The surface covered by this nanobody was a largely hydrophobic patch on a bacterial polyhydroxyalkanoic acid system protein, formed by leucine-rich helical segments and a neighbouring loop. All structures and effects on binding described here were predicted by a model, and experiments might show otherwise.

Target sequence: MPLINLSVQHRRSLEEARQQLQMAVHKVQGQFGALVRQVTWSADRSWVRLDGLGFWVEMWVDAQEVHVSGDLPLLGKLLGSPVATGLKQIVQQTFQPKLS

Starting nanobody: QVQLVESGGGLVQAGGSLRLSCAASGFTVSDGIMAWYRQAPGKEREWVAAIGDGDDTTRYADSVKGRFTISRDNAKNTVYLQMNSLKPEDTAVYYCNVALLDGSGKAYGYWGQGTQVTVSA

Predicted starting complex, target first:
Amino acid sequence: MPLINLSVQHRRSLEEARQQLQMAVHKVQGQFGALVRQVTWSADRSWVRLDGLGFWVEMWVDAQEVHVSGDLPLLGKLLGSPVATGLKQIVQQTFQPKLS
Amino acid sequence: QVQLVESGGGLVQAGGSLRLSCAASGFTVSDGIMAWYRQAPGKEREWVAAIGDGDDTTRYADSVKGRFTISRDNAKNTVYLQMNSLKPEDTAVYYCNVALLDGSGKAYGYWGQGTQVTVSA
């Protein structure tokens, strides 16, 4: 459970992908904000890092994909799976490819 | 109602030892991530040590590795911080913290009132 590595194709412009990244972070903070100690954004808002209690997650977008990389070394059986699953679900749902 | 109460702080000479206790009520200490933080005067609160839910995995800040040990006593519903080889820079108020998930998967955090540790040169 300690590693997260996910890439999802978004089929959006880079500007739209940045907006969706901000929305994804808001959803993560709404669900898991008590575990998040600090959120750090790049100047162009294409990259973000969430630091928390015994874990970290980076998320970023490029022209084709959203990428998530992280490590949850302190989250055990009771918290680790729900947090990892929840993060993946938020990213996948937020960045579902547009059908237009 | 979740409550955390720290105790065991005090004045100690450099090189000495102290054990801090965090007595928990309203939840079982193995169901969440328990952590110790500290805050020195004029500085931001910093993470010191944590123990994971369920399987006693531990992590430490680099500044305390090898000197501090976090542990959990489920029978007493208490988490400890054993502090050895204390240095003046360890002087701070030490806080206990827990992060828990509810049934919907939402995370909540709780803090104790803190206990003062003073390390004299």

Residues are numbered sequentially along each chain, without an antibody numbering scheme, and every substitution was in the nanobody. At the start, CDR1 and CDR2 lay against the target's Leu53, Leu74, Leu75, Leu78 and Leu79, while CDR3 reached its Gln31, Phe32, Leu35 and Pro82. Each mutant was made from the running best and compared with it.

The first mutant, Thr58Ile with Leu101Gln, was predicted to bind far more weakly, and had no reliable pose. Thr58 had only grazed the target's Leu74, but Leu101 had packed against its Phe32, Leu79 and Pro82. A polar amide probably suited that oily cluster poorly, although the two substitutions were not separated.

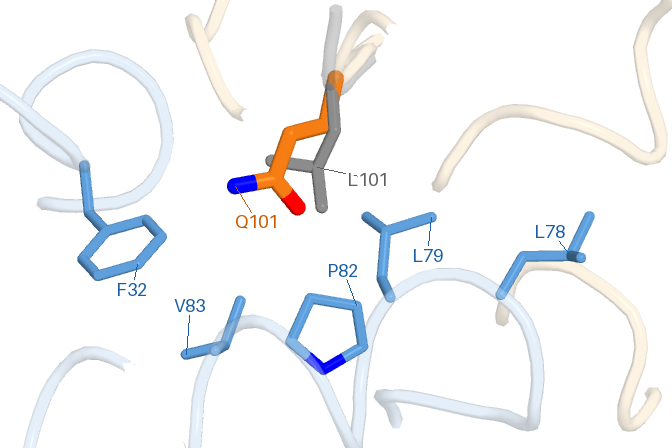
Leu101Gln laid onto the earlier pose near target Phe32, Leu79 and Pro82, with the old side chain gray, the new one orange and target residues blue. Dashes in these pictures mark polar contacts in a single prediction; the discussion ignores those that don't recur across predictions.

With Thr28Ala and Gly109Ala, predicted affinity increased, and both were carried forward. Position 28 made no lasting contact in either form, and position 109 still only brushed the target's Ala34. Framework Trp47 gained packing against the target's Arg37, but the contacts at the substituted sites did not explain the gain.

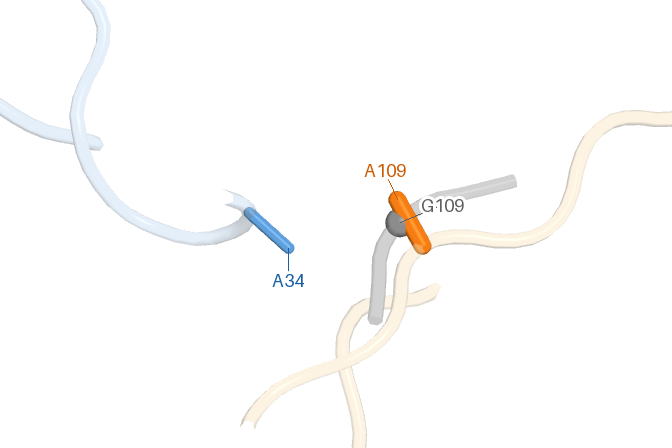
Gly109Ala beside target Ala34.

Gly54Glu with Ala99Ile decreased predicted affinity sharply. The nanobody's Gly54 had had no stable contact, and Ala99 had lightly touched the target's Leu35 and Leu79. Both side chains grew, but without a trustworthy pose the cause remained unclear.

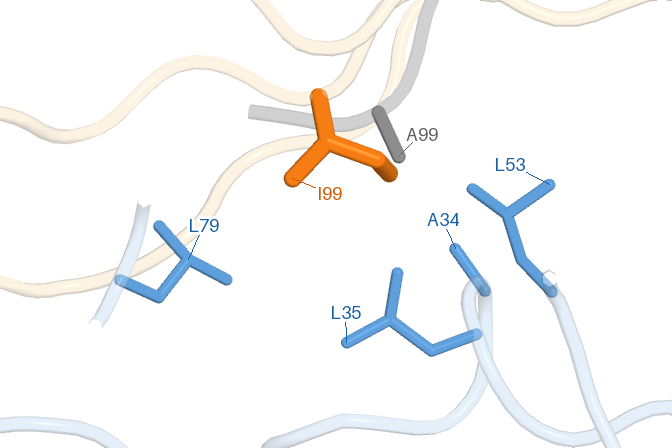
Ala99Ile among target Ala34, Leu35, Leu53 and Leu79.

The mutant carrying Gly52Asp and Thr57Ile was predicted to bind much more weakly and could not be placed with confidence. Gly52 had skimmed the target's Leu74, and Thr57 had packed on it. A carboxylate at position 52 may have been crowded or poorly hydrated beside that leucine.

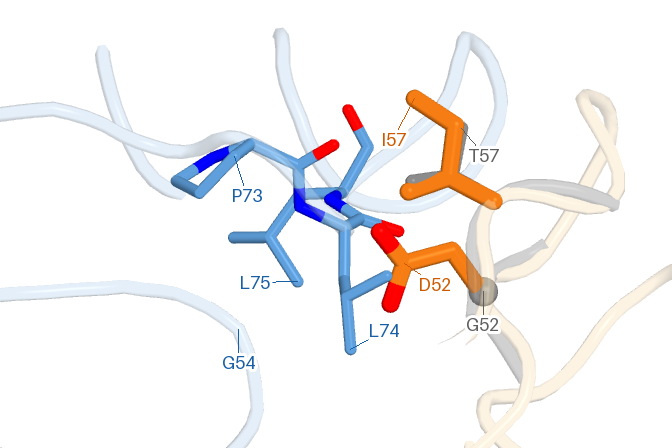
Thr57Ile and Gly52Asp laid onto the earlier pose near target Pro73, Leu74 and Leu75.

Asp53Pro with Ala99Ile was predicted to bind more tightly and became the running best. Asp53 had hydrogen-bonded to the target backbone at Gly76, Leu78 and Leu79, whereas the proline ring packed against Leu75, Leu78 and Leu79. Ile99 turned a glancing contact with the target's Leu35 into packing, while the nanobody's Asp31 lost its contact with Leu78. Added nonpolar contact plausibly helped, and isoleucine at 99 was evidently acceptable with this partner.

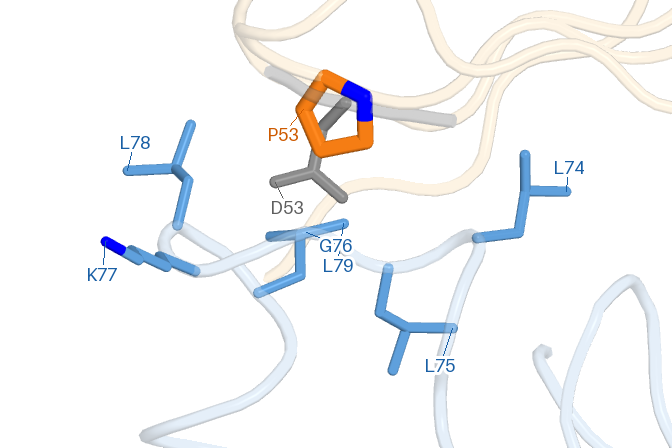
Asp53Pro against the target segment from Leu74 to Leu79.

Predicted affinity increased again with Ile33Leu, Asp55Gly and Gly105Asn, and all were kept. Ile33 had packed on the target's Leu75 and Leu79; the differently branched Leu33 met Leu53 and Leu74 instead. Position 55 stayed clear of the interface. Where Gly105 had barely reached the target's Gln31 and Phe32, Asn105 made a backbone hydrogen bond to Gln31 and packed on Pro82. The nanobody's Asp31 also regained Leu78, and no single substitution could be credited.

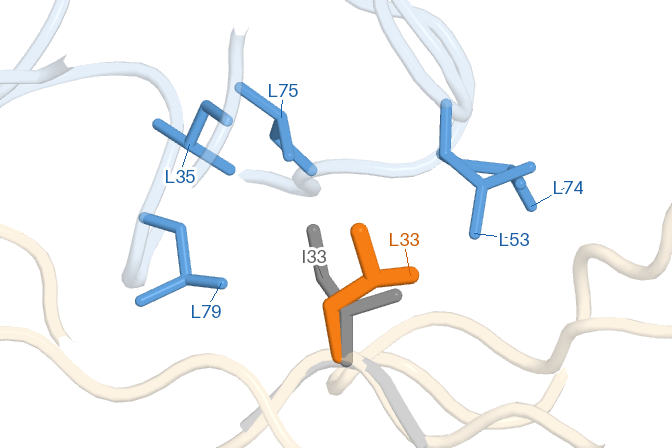
Ile33Leu among target Leu35, Leu53, Leu74, Leu75 and Leu79.

Thr58Trp and Ala109Trp together produced a large decrease in predicted affinity, leaving no dependable pose. The original residues had only brushed the target's Leu74 and Ala34, respectively. Such light contact need not mean spare room, and either indole ring may have been too large.

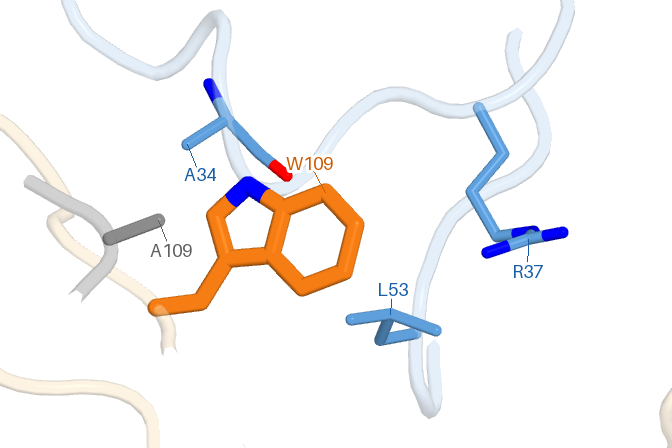
Ala109Trp near target Ala34, Arg37 and Leu53.

Leu33Ala with Ala109Met was also predicted to bind far more weakly, this time in a shifted pose. Ala33 packed on the target's Leu79 in place of Leu53 and Leu74, while Met109 reached its Leu35 and Leu53. The nanobody's Tyr37 and Trp111 took over Leu53 from Trp47 and Ala50, Trp47 moved to Leu74, and Asp31 lost Leu78. Removing bulk at one site and adding it at another apparently favored a poorer fit, despite the new hydrophobic contacts.

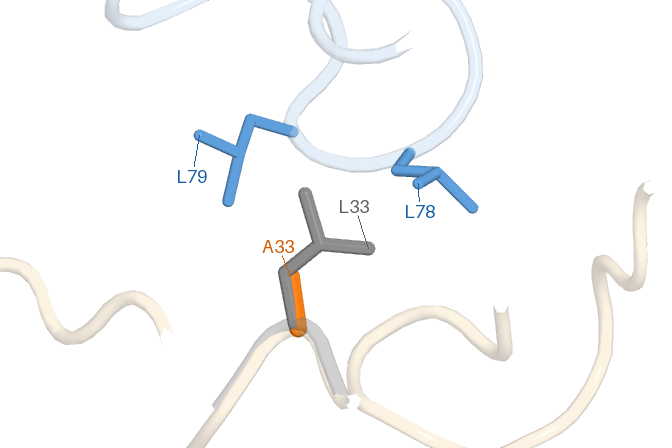
Leu33Ala near target Leu78 and Leu79, with the old binder laid onto the new pose.

For Ala50Thr with Gly52Ser, predicted affinity decreased steeply and the pose became uncertain. Ala50 had packed on the target's Leu53, and Gly52 had lain just within reach of its Leu74. Each substitution added volume and a hydroxyl beside a leucine, suggesting little tolerance for either at one or both sites.

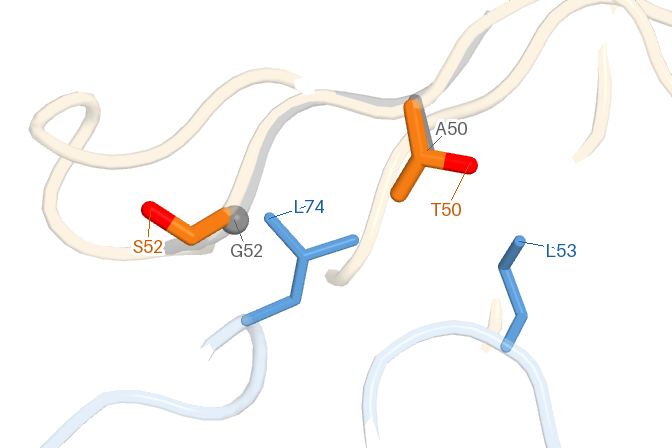
Ala50Thr and Gly52Ser laid onto the earlier pose beside target Leu53 and Leu74.

The triple mutant Ser30Met, Gly52Leu and Ala107Gly was predicted to bind much more weakly, with no credible pose. Ser30 and Gly52 had made marginal contacts with the target's Leu78 and Leu74. Ala107 had done more, forming a backbone-to-backbone hydrogen bond with its Gln31 and packing on Phe32 and Leu35. Glycine would remove the methyl group and loosen the loop, though crowding at position 52 could equally have been responsible.

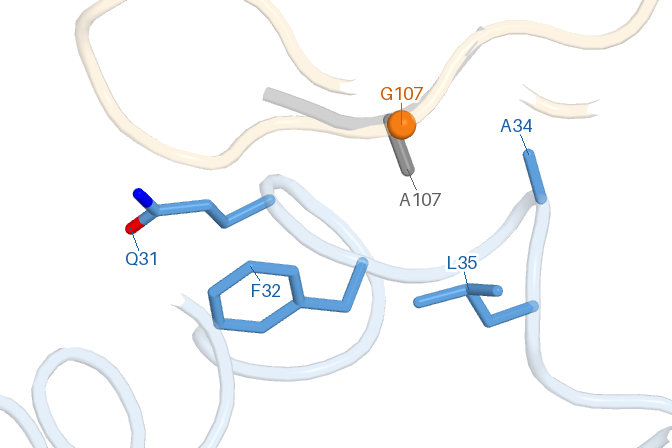
Ala107Gly laid onto the earlier pose near target Gln31, Phe32 and Leu35.

Asp31Gly with Ala107Ile likewise decreased predicted affinity greatly and yielded no reliable pose. Glycine removed the side chain at a position that had packed on the target's Leu78. Isoleucine brought a bulky branch to the site against its Gln31, Phe32 and Leu35. Together with the preceding mutant, this hinted that alanine was about the size position 107 could use.

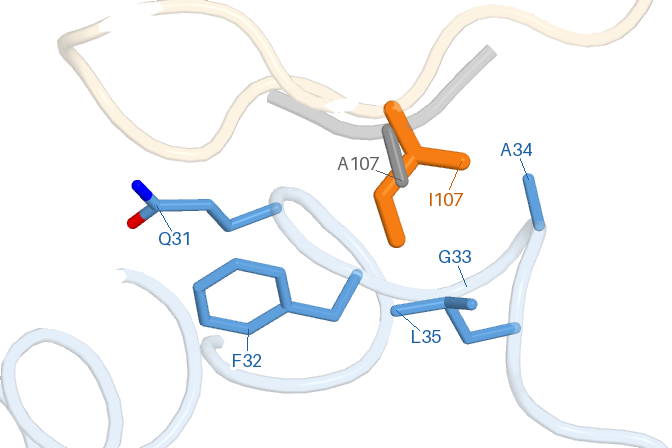
Ala107Ile laid onto the earlier pose against target residues Gln31 to Leu35.

Combining Gly32Ile and Arg59Ala gave a mutant predicted to bind far more weakly, whose placement was uncertain. Gly32 had grazed the target's Leu79, and Arg59 had packed on its Leu74. Arginine's long aliphatic stem can cover a leucine in a way alanine cannot, and replacing the glycine may also have strained CDR1.

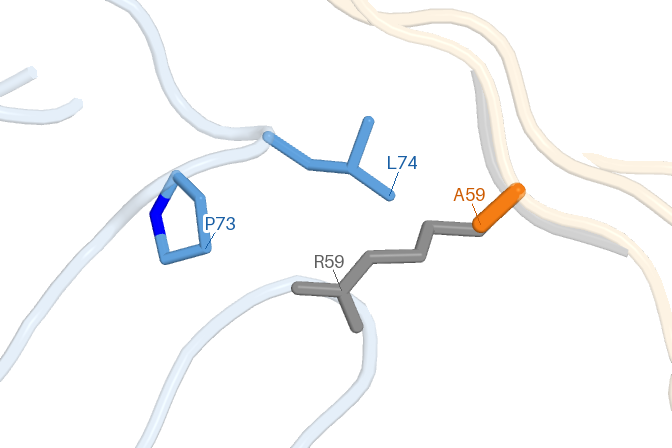
Arg59Ala laid onto the earlier pose near target Pro73 and Leu74.

Leu33Tyr with Gly52Tyr caused another large decrease in predicted affinity, and no pose was convincing. Leu33 had packed on the target's Leu53 and Leu74, with Gly52 also near Leu74, so two aromatic rings probably overfilled this region. Charged, small polar, aliphatic and aromatic replacements for Gly52 had now all fared badly, though always alongside other substitutions.

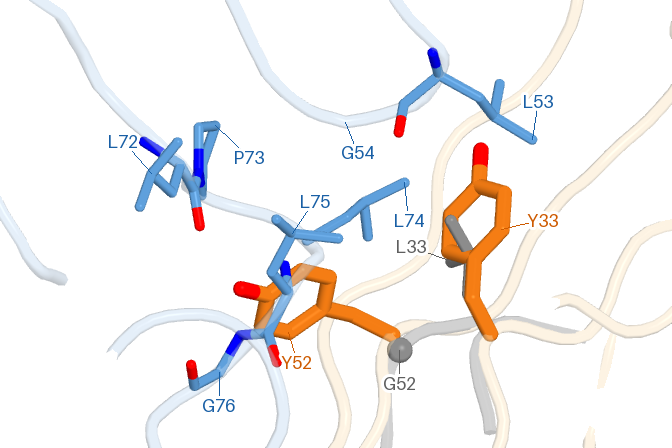
Leu33Tyr and Gly52Tyr laid onto the earlier pose near target Leu53, Leu74 and Leu75.

The reversions Pro53Asp and Asn105Gly left predicted affinity essentially unchanged and were not adopted. Asp53 traded proline's packing on the target's Leu75 for contact with Gly76 and hydrogen bonds to the backbone of Gly76 and Leu79. Gly105 lost the target's Pro82 but kept the hydrogen bond to Gln31, which needed only the nanobody's main chain. Neither proline nor asparagine seemed essential, although opposing effects could have cancelled.

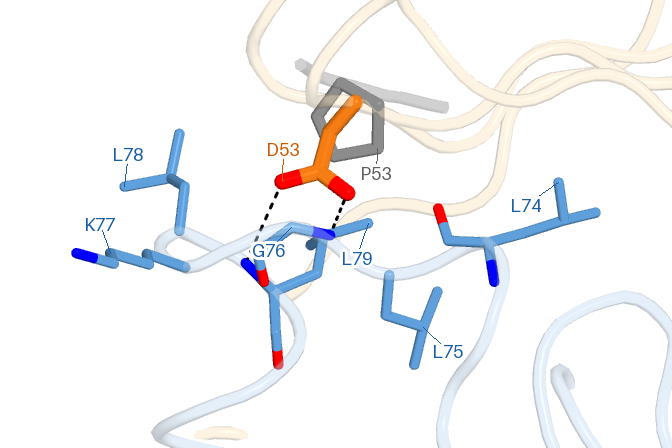
Pro53Asp against the target segment from Leu74 to Leu79.

Gly54Glu with Thr57Asp was predicted to bind more tightly and became the running best. Glu54 just reached the target's Leu78, where glycine had made no steady contact. Asp57 brushed its Pro73 and Leu74 in place of threonine's packing on Leu74, and the nanobody's Ala50 lost Leu53. These lighter contacts did not account for the gain. Gly54Glu and Ala99Ile, unfavorable as an earlier pair, now sat in the same design, suggesting that their effects depended on the surrounding residues.

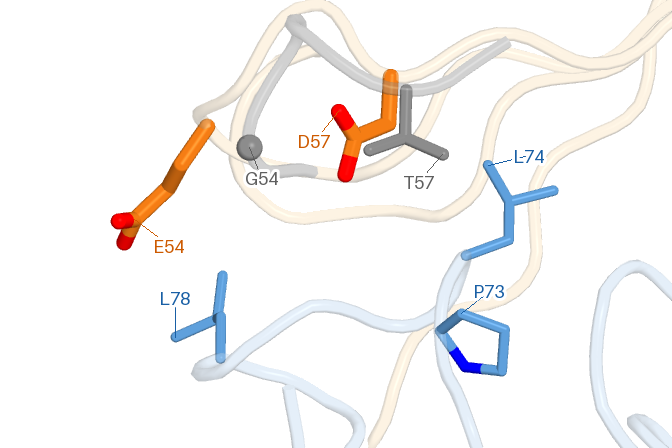
Thr57Asp and Gly54Glu near target Pro73, Leu74 and Leu78.

With Asp57Ser and Ser104Gly, predicted affinity decreased sharply and no confident pose emerged. Asp57 had been at the fringe of the target's Pro73 and Leu74, and the backbone of Ser104 had hydrogen-bonded to its Gln31. Glycine could still make that bond, so greater CDR3 flexibility or the loss of the charge at 57 were only possible explanations.

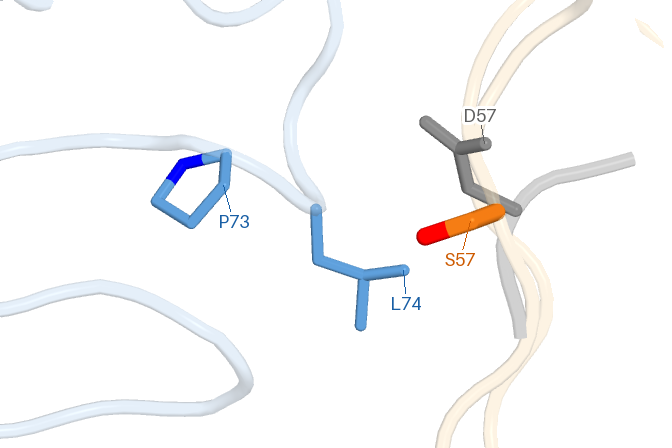
Asp57Ser laid onto the earlier pose near target Pro73 and Leu74.

The best design overall carried Thr28Ala, Ile33Leu, Asp53Pro, Gly54Glu, Asp55Gly, Thr57Asp, Ala99Ile, Gly105Asn and Gly109Ala. It had a confidently modelled interface and was predicted to bind far more tightly than the starting nanobody.

Final nanobody: QVQLVESGGGLVQAGGSLRLSCAASGFAVSDGLMAWYRQAPGKEREWVAAIGPEGDDTRYADSVKGRFTISRDNAKNTVYLQMNSLKPEDTAVYYCNVILLDGSNKAYAYWGQGTQVTVSA

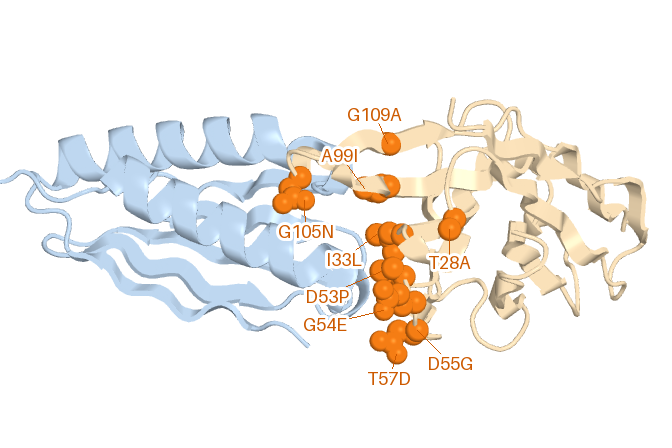
The final complex, with the target pale blue, the nanobody pale orange and side chains that differ from the start shown as orange spheres.

The predictions favored closely fitted nonpolar contact with the target's leucines. The nanobody's Leu33, Trp47 and Arg59 covered Leu53 and Leu74, and its Pro53 and Asp31 covered Leu75, Leu78 and Leu79, although a hydrogen-bonding aspartate appeared workable at 53. In CDR3, aliphatic Ile99 met the target's Ala34 and Leu35, Leu101 met Leu79 and Pro82, and the small Ala107 fitted against Phe32 and Leu35. Polar anchoring came from backbone hydrogen bonds between nanobody positions 104, 105 and 107 and the target's Gln31, and from framework Tyr37 bonding to the target's Arg37.

Acidic residues were accommodated at the nanobody's peripheral positions 54 and 57. With the caution that substitutions were always tested in combination, the predictions favored keeping glycine at 52 and alanine at 50 and 107. They disfavored a polar residue at 101, bulky ones at 32, 58 and 109, an aromatic ring at 33, and trimming the side chains at 31, 33, 59 or 104.